Changing an antibody Fv against redox-active disulfide protein 2

The surface this antibody covers on redox-active disulfide protein 2, from a Clostridiales bacterium, runs along a helix, around a loop and onto a strand. It mixes hydrophobic side chains, acidic groups and exposed backbone.

The target sequence is: MEIKVFGPGCARCEALMQKTINVLAELDVAADVEKVSDLNRMAEMGVIATPALAINGKLKCSGRLPSEAEIAEWIRAEAPR

The starting Fv is: VH: EVQLVESGGGLVQPGGSLRLSCAASGYTFSNHSINWVRQAPGKGLEWVGWIIPEDGETTYAADFKRRFTFSLDTSKSTAYLQMNSLRAEDTAVYYCAKSLRITPNSLIGLTVWGQGTLVTVSS VL: DIQMTQSPSSLSASVGDRVTITCSASQDIGDNLNWYQQKPGKAPKVLIYFASYIRSGVPSRFSGSGSGTDFTLTISSLQPEDFATYYCQQNYSTPFTFGQGTKVEIK

Folding the sequences together gives this model.
Amino acid sequence: MEIKVFGPGCARCEALMQKTINVLAELDVAADVEKVSDLNRMAEMGVIATPALAINGKLKCSGRLPSEAEIAEWIRAEAPR
Amino acid sequence: EVQLVESGGGLVQPGGSLRLSCAASGYTFSNHSINWVRQAPGKGLEWVGWIIPEDGETTYAADFKRRFTFSLDTSKSTAYLQMNSLRAEDTAVYYCAKSLRITPNSLIGLTVWGQGTLVTVSS
Amino acid sequence: DIQMTQSPSSLSASVGDRVTITCSASQDIGDNLNWYQQKPGKAPKVLIYFASYIRSGVPSRFSGSGSGTDFTLTISSLQPEDFATYYCQQNYSTPFTFGQGTKVEIK
């Protein structure tokens, strides 16, 4: 599972990273988690508002901080059967 | 529910051997590392080493690598710690604990611990 | 090997006190630092990952800070259930060494 957290390193972007790691730990799901702060990479992914979260190349959230429950739903949906 | 259960502790004489088991349940065994951590009575925590079930790769803290061997039975979701040439200073509670991989080169800390099993090395 | 040094080794405190525990690494470990709580007769449990990420279900009075070599665990208002021994651990490189522990006792 590949997860990308997009943002320039602001407090809300760090909060999204913390929530994501907490959800992965609670669900016991291994993942490659990357923080993406390069503007060109964000543009290539279609990210115009931060913080943003993508799972397996699919943008799940942009321009807001999701709840841990929302992140858990998205991770479960992407997990292998 | 993710669980780790240690077994196989007991009393052993100096120079003896003992094999500890760590039975895992509630998760995909191959996706994580199994760590061994010990705690001597009244002392702090000491990392012994780890094994990665996916490929069987092992790493030991230097003090243990000649006397302790990790192994797996993936069909039983069980990790083993073989301890040889035991000494009085090996007396401790032995824990198994799992970590979760979050980046190619980084792990979350030990998120799930077993209850521990006591090993006593005494005449 | 990376050495982890905790301070203090023990402290006495009253309910409601702010408690601060420090952990110093012998080299730069970035934010690869975990904090554990252990109560007598129990296995440790992780409170904080990556120096500052608080595990779900851990009370908000716990916080972690620091990067590089110097790290701090803070309990903003100590509660009766917080009397325990606390350990830091680096997971930057093997062996993943622990600090010697800090025992928090009732005054």

Antibody residues carry H: or L: for the heavy or light chain, and target residues have no prefix. Numbering is sequential along each chain. All structures and binding outcomes here come from computation, and none has been measured.

At the start, CDR-H3 pairs with the backbone of Ala31 and Val33, CDR-L2 lies along the helix, and both loops touch Ile21. H:Lys98 forms a salt bridge with Asp28. Each mutant is made from the best design so far, called the parent.

Q: What does H:Leu100His + H:Ile102Gln do in CDR-H3?

A: The mutant is predicted to bind worse. In the parent, H:Leu100 rests against Asp28, Val29 and Ala30, and H:Ile102 against Ile21, Leu24 and Val33. Polar replacements probably suit these largely hydrophobic surfaces less well, but the mutant cannot be placed reliably on the target.

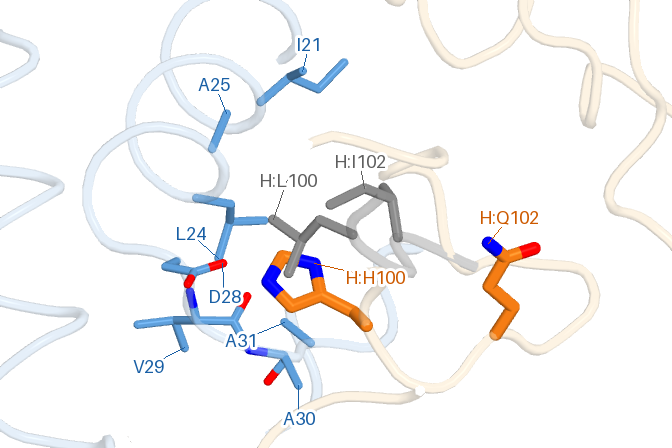
H:Leu100His + H:Ile102Gln near Ile21, Leu24 and Asp28, with old side chains gray, new ones orange and target residues blue. Throughout, dashed lines are the polar contacts of just the one model drawn; only those that persist from model to model count as bonds in the text.

Q: How about H:Arg101Asn + H:Thr103Trp, in the same loop?

A: Computed binding goes down. H:Arg101 makes a backbone hydrogen bond to Ala31 and a salt bridge to Asp32, while H:Thr103 only grazes that stretch. With no trustworthy model of the new complex, lost charge and added bulk both remain possible causes.

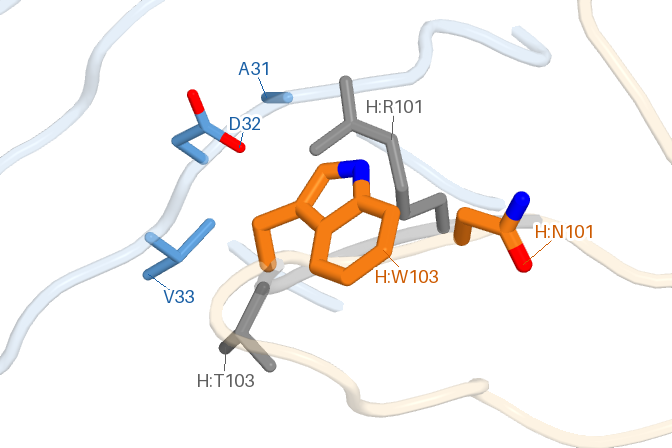
H:Arg101Asn + H:Thr103Trp beside Ala31, Asp32 and Val33.

Q: What follows from H:Leu107Trp, further along CDR-H3?

A: The modelled interaction gets much stronger, and this mutant becomes the parent. Neither side chain touches the target consistently. Elsewhere, H:Ile102 leaves Leu24, and L:Arg55 and L:Ser56 leave Glu26, so the contacts do not explain the gain. Tryptophan might support the loop's shape.

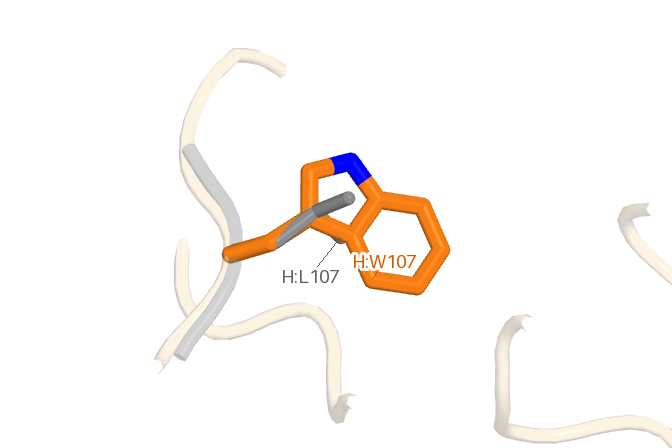
H:Leu107Trp, with no target residue near enough to draw.

Q: Turning to CDR-L2, how does L:Ser52Gln fare?

A: Computed binding is about the same, and the parent stays. Serine skims Gln18, and the longer glutamine still only skims Glu14 and Gln18. L:Tyr53 gains a hydrogen bond to Lys35, perhaps offset by lost CDR-H3 packing on Ile21 and Ala25.

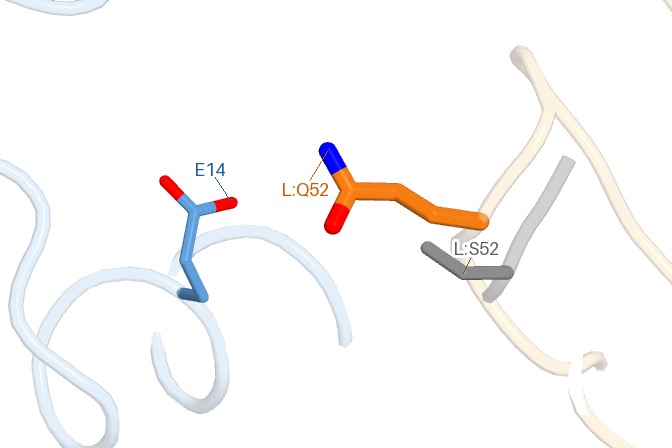
L:Ser52Gln near Glu14.

Q: And L:Phe50Tyr + L:Ser56Arg, at either end of CDR-L2?

A: This pair is predicted to bind worse. L:Tyr50 loses the phenylalanine's faint contact with Ile21. L:Arg56 stays against Asn22, adds a backbone hydrogen bond to it, and replaces serine's hydrogen bond to Glu68 with a salt bridge. These contacts look attractive and leave the decline unexplained.

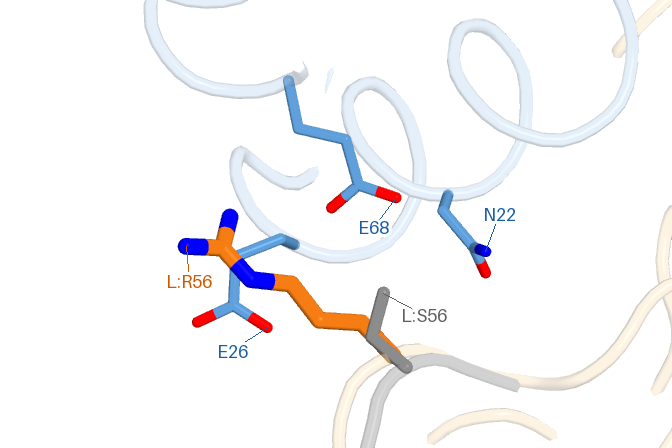
L:Ser56Arg with Asn22, Glu26 and Glu68.

Q: Back in CDR-H3, what comes of H:Ile102Phe + H:Ile108Leu?

A: Computed binding goes up, and both changes are carried forward. H:Phe102 keeps the Ile21 contact and the backbone bond to Val33, and adds packing against Val33. H:Leu108 leans on Ile21, where isoleucine leans on Ala25. The pair plausibly fills this hydrophobic patch better, though their shares are not separated here.

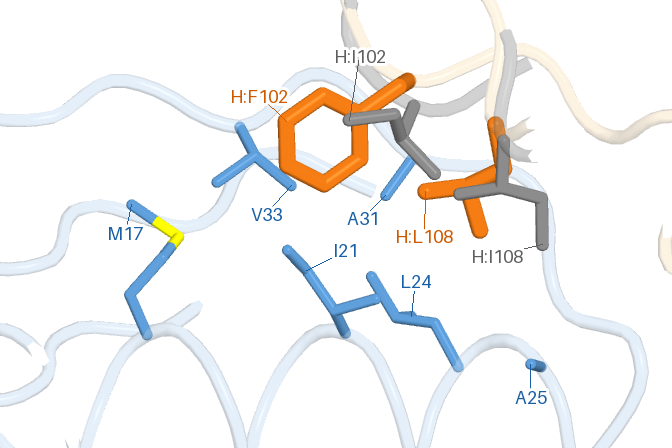
H:Ile102Phe + H:Ile108Leu among Ile21, Ala25 and Val33.

Q: What happens with H:His32Arg + H:Leu100Val + H:Leu108Phe + L:Ser56Tyr, spread over CDR-H1, CDR-H3 and CDR-L2?

A: The modelled interaction gets much weaker. In the parent, H:His32 and H:Leu100 meet Asp28, H:Leu108 meets Ile21, and L:Ser56 hydrogen-bonds to Asn22 and Glu68. Reshaping them together gives no dependable binding geometry, and no single change can be blamed.

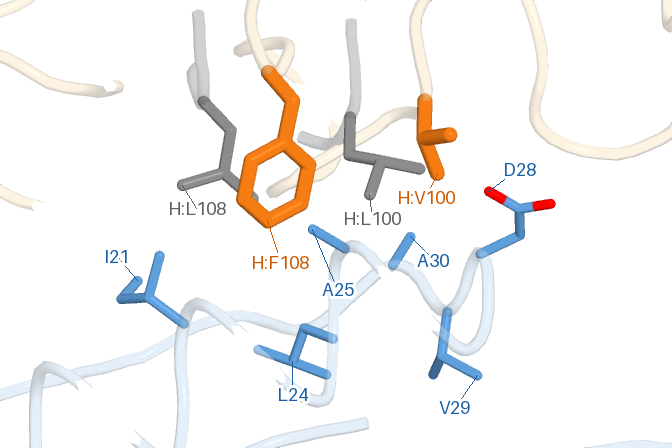
H:Leu100Val + H:Leu108Phe near Ile21, Ala25 and Asp28.

Q: Where does L:Tyr53Ile + L:Arg55Tyr, in CDR-L2, take us?

A: Computed binding goes down sharply. L:Tyr53 hydrogen-bonds to Glu14 and spreads across Met17, Gln18 and Ile21, whereas L:Arg55 merely brushes Asn22. Losing the ring and hydroxyl of L:Tyr53 is a reasonable suspect, but the changes come together and the mutant's placement is uncertain.

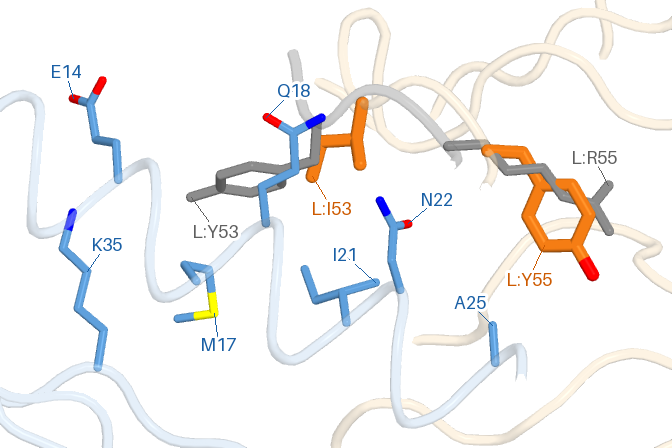
L:Tyr53Ile + L:Arg55Tyr with Glu14, Met17, Gln18, Ile21 and Asn22.

Q: What about H:Arg101Ile + L:Arg55Thr, in CDR-H3 and CDR-L2?

A: It is predicted to bind far worse. The parent's arginines offer just a backbone bond to Ala31 and a light touch on Asn22, respectively, and the new contacts cannot be read reliably. Their positive charge may matter near this acidic surface even without steady salt bridges.

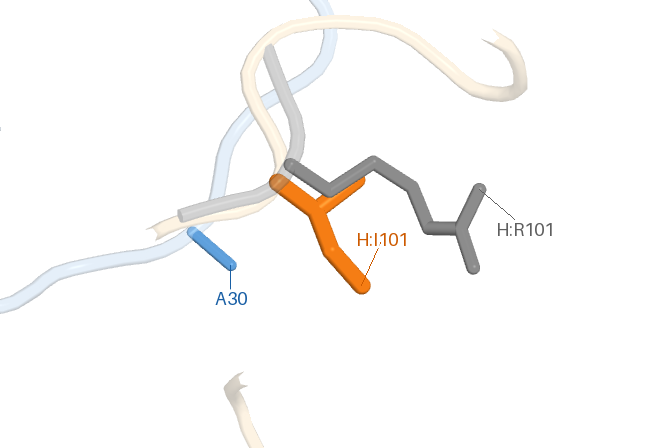
H:Arg101Ile near Ala30.

Q: How does H:His32Asn, in CDR-H1, compare?

A: The modelled interaction is essentially unchanged, so the parent is kept. Histidine presses on Asp28 and hydrogen-bonds to it, while asparagine hardly reaches it. That particular bond appears dispensable.

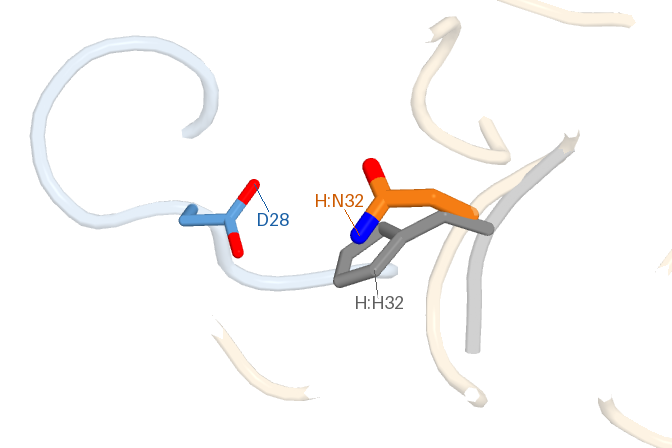
H:His32Asn beside Asp28.

Q: What is the effect of H:Phe102Val in CDR-H3?

A: Computed binding goes down. Valine keeps the Ile21 contact and the backbone bond to Val33 but no longer packs against Val33. A returning salt bridge from L:Arg55 to Glu26 does not make up the difference. This single change suggests that the ring's reach is useful.

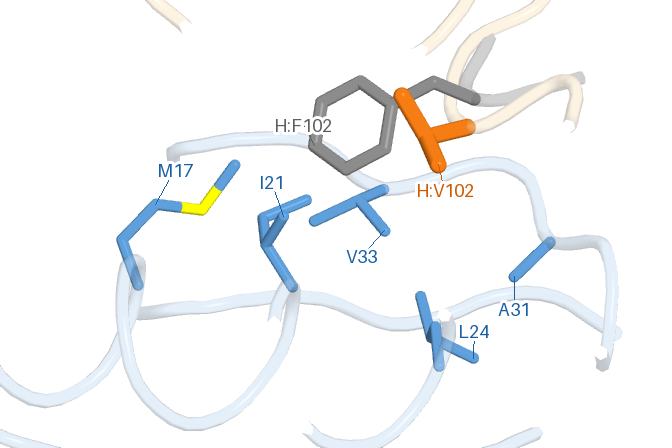
H:Phe102Val among Met17, Ile21, Leu24 and Val33.

Q: And H:Tyr27Asn + H:Phe102Tyr + H:Thr111Asp + L:Phe50Leu, across CDR-H1, CDR-H3 and CDR-L2?

A: The mutant is predicted to bind worse. H:Asn27 gives up tyrosine's contact with Asp28, and H:Tyr102 loses packing on Val33 while keeping the backbone bond. L:Leu50 loses a slight contact with Ile21, and H:Asp111, like threonine, scarcely meets Ala25. Reduced packing may contribute, but no cause is isolated.

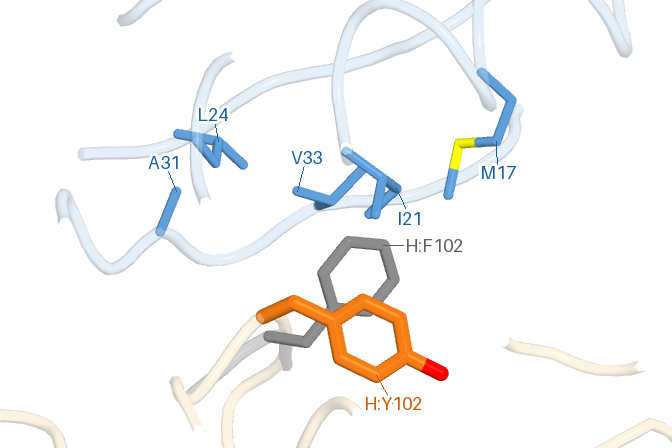
H:Phe102Tyr with Met17, Ile21, Leu24 and Val33.

Q: What do we get from H:Pro53Ala + H:Thr103Ser + L:Asp31Asn + L:Ile54Leu, in CDR-H2, CDR-H3, CDR-L1 and CDR-L2?

A: The modelled interaction gets stronger, making this the parent. H:Ala53 and L:Asn31 have no lasting target contact, like their predecessors. H:Ser103 still grazes Ala31 through Val33, and L:Leu54 keeps the backbone hydrogen bonds to Gln18 and Asn22. L:Phe50 now settles against Ile21, so the benefit may be indirect, and the credit belongs to the set.

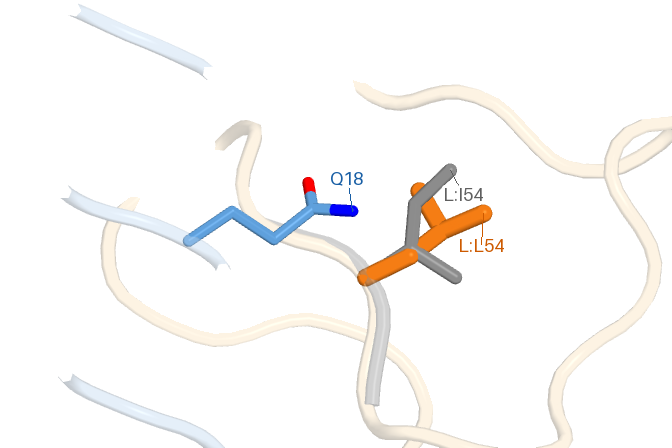
L:Ile54Leu beside Gln18.

Q: What does H:Thr111Asp do alone, at the base of CDR-H3?

A: Computed binding goes down. Both residues make only marginal contact with Ala25, which explains little. An added negative charge may be unwelcome near Glu26 and Asp28.

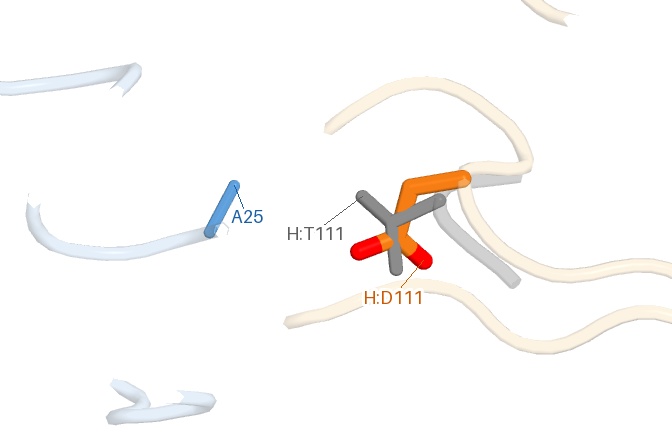
H:Thr111Asp near Ala25.

Q: How does H:Phe102His + L:Phe50His fare, in CDR-H3 and CDR-L2?

A: It is predicted to bind much worse. Both phenylalanines lie against Ile21, and H:Phe102 also covers Val33. No reliable arrangement emerges for the mutant, but smaller, more polar rings probably match this hydrophobic patch poorly.

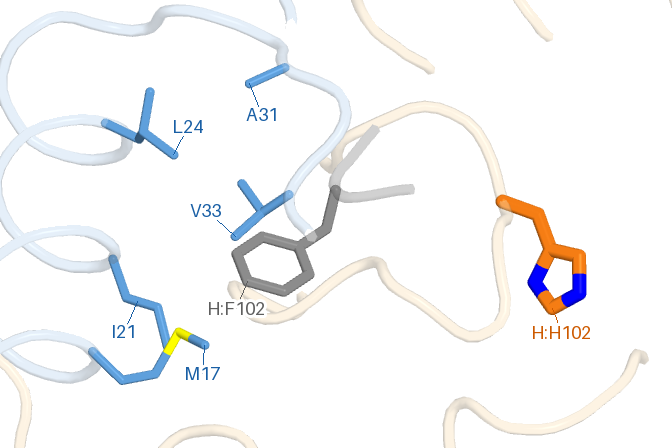
H:Phe102His laid onto the parent's pose, near Met17, Ile21 and Val33.

The best design overall carries H:Pro53Ala + H:Ile102Phe + H:Thr103Ser + H:Leu107Trp + H:Ile108Leu + L:Asp31Asn + L:Ile54Leu. It is predicted to bind far better than the start, with a confidently modelled interface.

Its sequence is: VH: EVQLVESGGGLVQPGGSLRLSCAASGYTFSNHSINWVRQAPGKGLEWVGWIIAEDGETTYAADFKRRFTFSLDTSKSTAYLQMNSLRAEDTAVYYCAKSLRFSPNSWLGLTVWGQGTLVTVSS VL: DIQMTQSPSSLSASVGDRVTITCSASQDIGNNLNWYQQKPGKAPKVLIYFASYLRSGVPSRFSGSGSGTDFTLTISSLQPEDFATYYCQQNYSTPFTFGQGTKVEIK

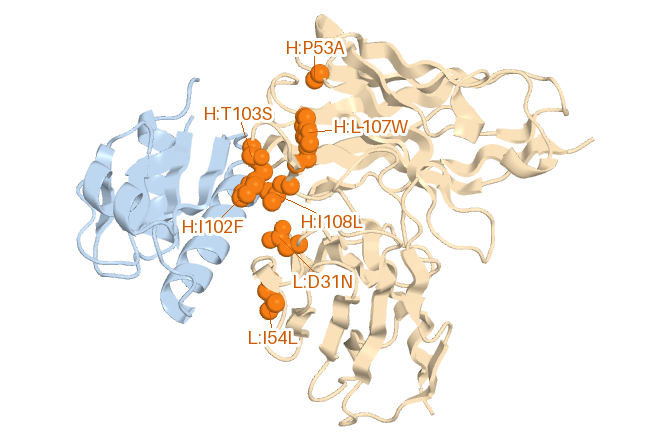
The whole final complex, with the target pale blue, the binder pale orange and side chains that differ from the start as orange spheres.

What, then, does this target want? The predictions favor hydrophobic cover around Ile21, supplied by H:Phe102, H:Leu108, L:Tyr49 and L:Phe50, with phenylalanine preferred to valine at H:102. They also strongly favor tryptophan over leucine at H:107, despite its lack of steady target contact.

Around that core, the favored design keeps the aromatic L:Tyr53 along the helix, the hydrophobic H:Leu100 on the loop and the positive H:Lys98 at Asp28. Backbone hydrogen bonds join H:Arg101 and H:Phe102 to Ala31 and Val33, and CDR-L2 to Gln18 and Asn22.

The predictions argue against aspartate at H:111. More tentatively, because those changes come in groups, they argue against making the hydrophobic contacts polar, replacing L:Tyr53, or removing the arginines at H:101 and L:55.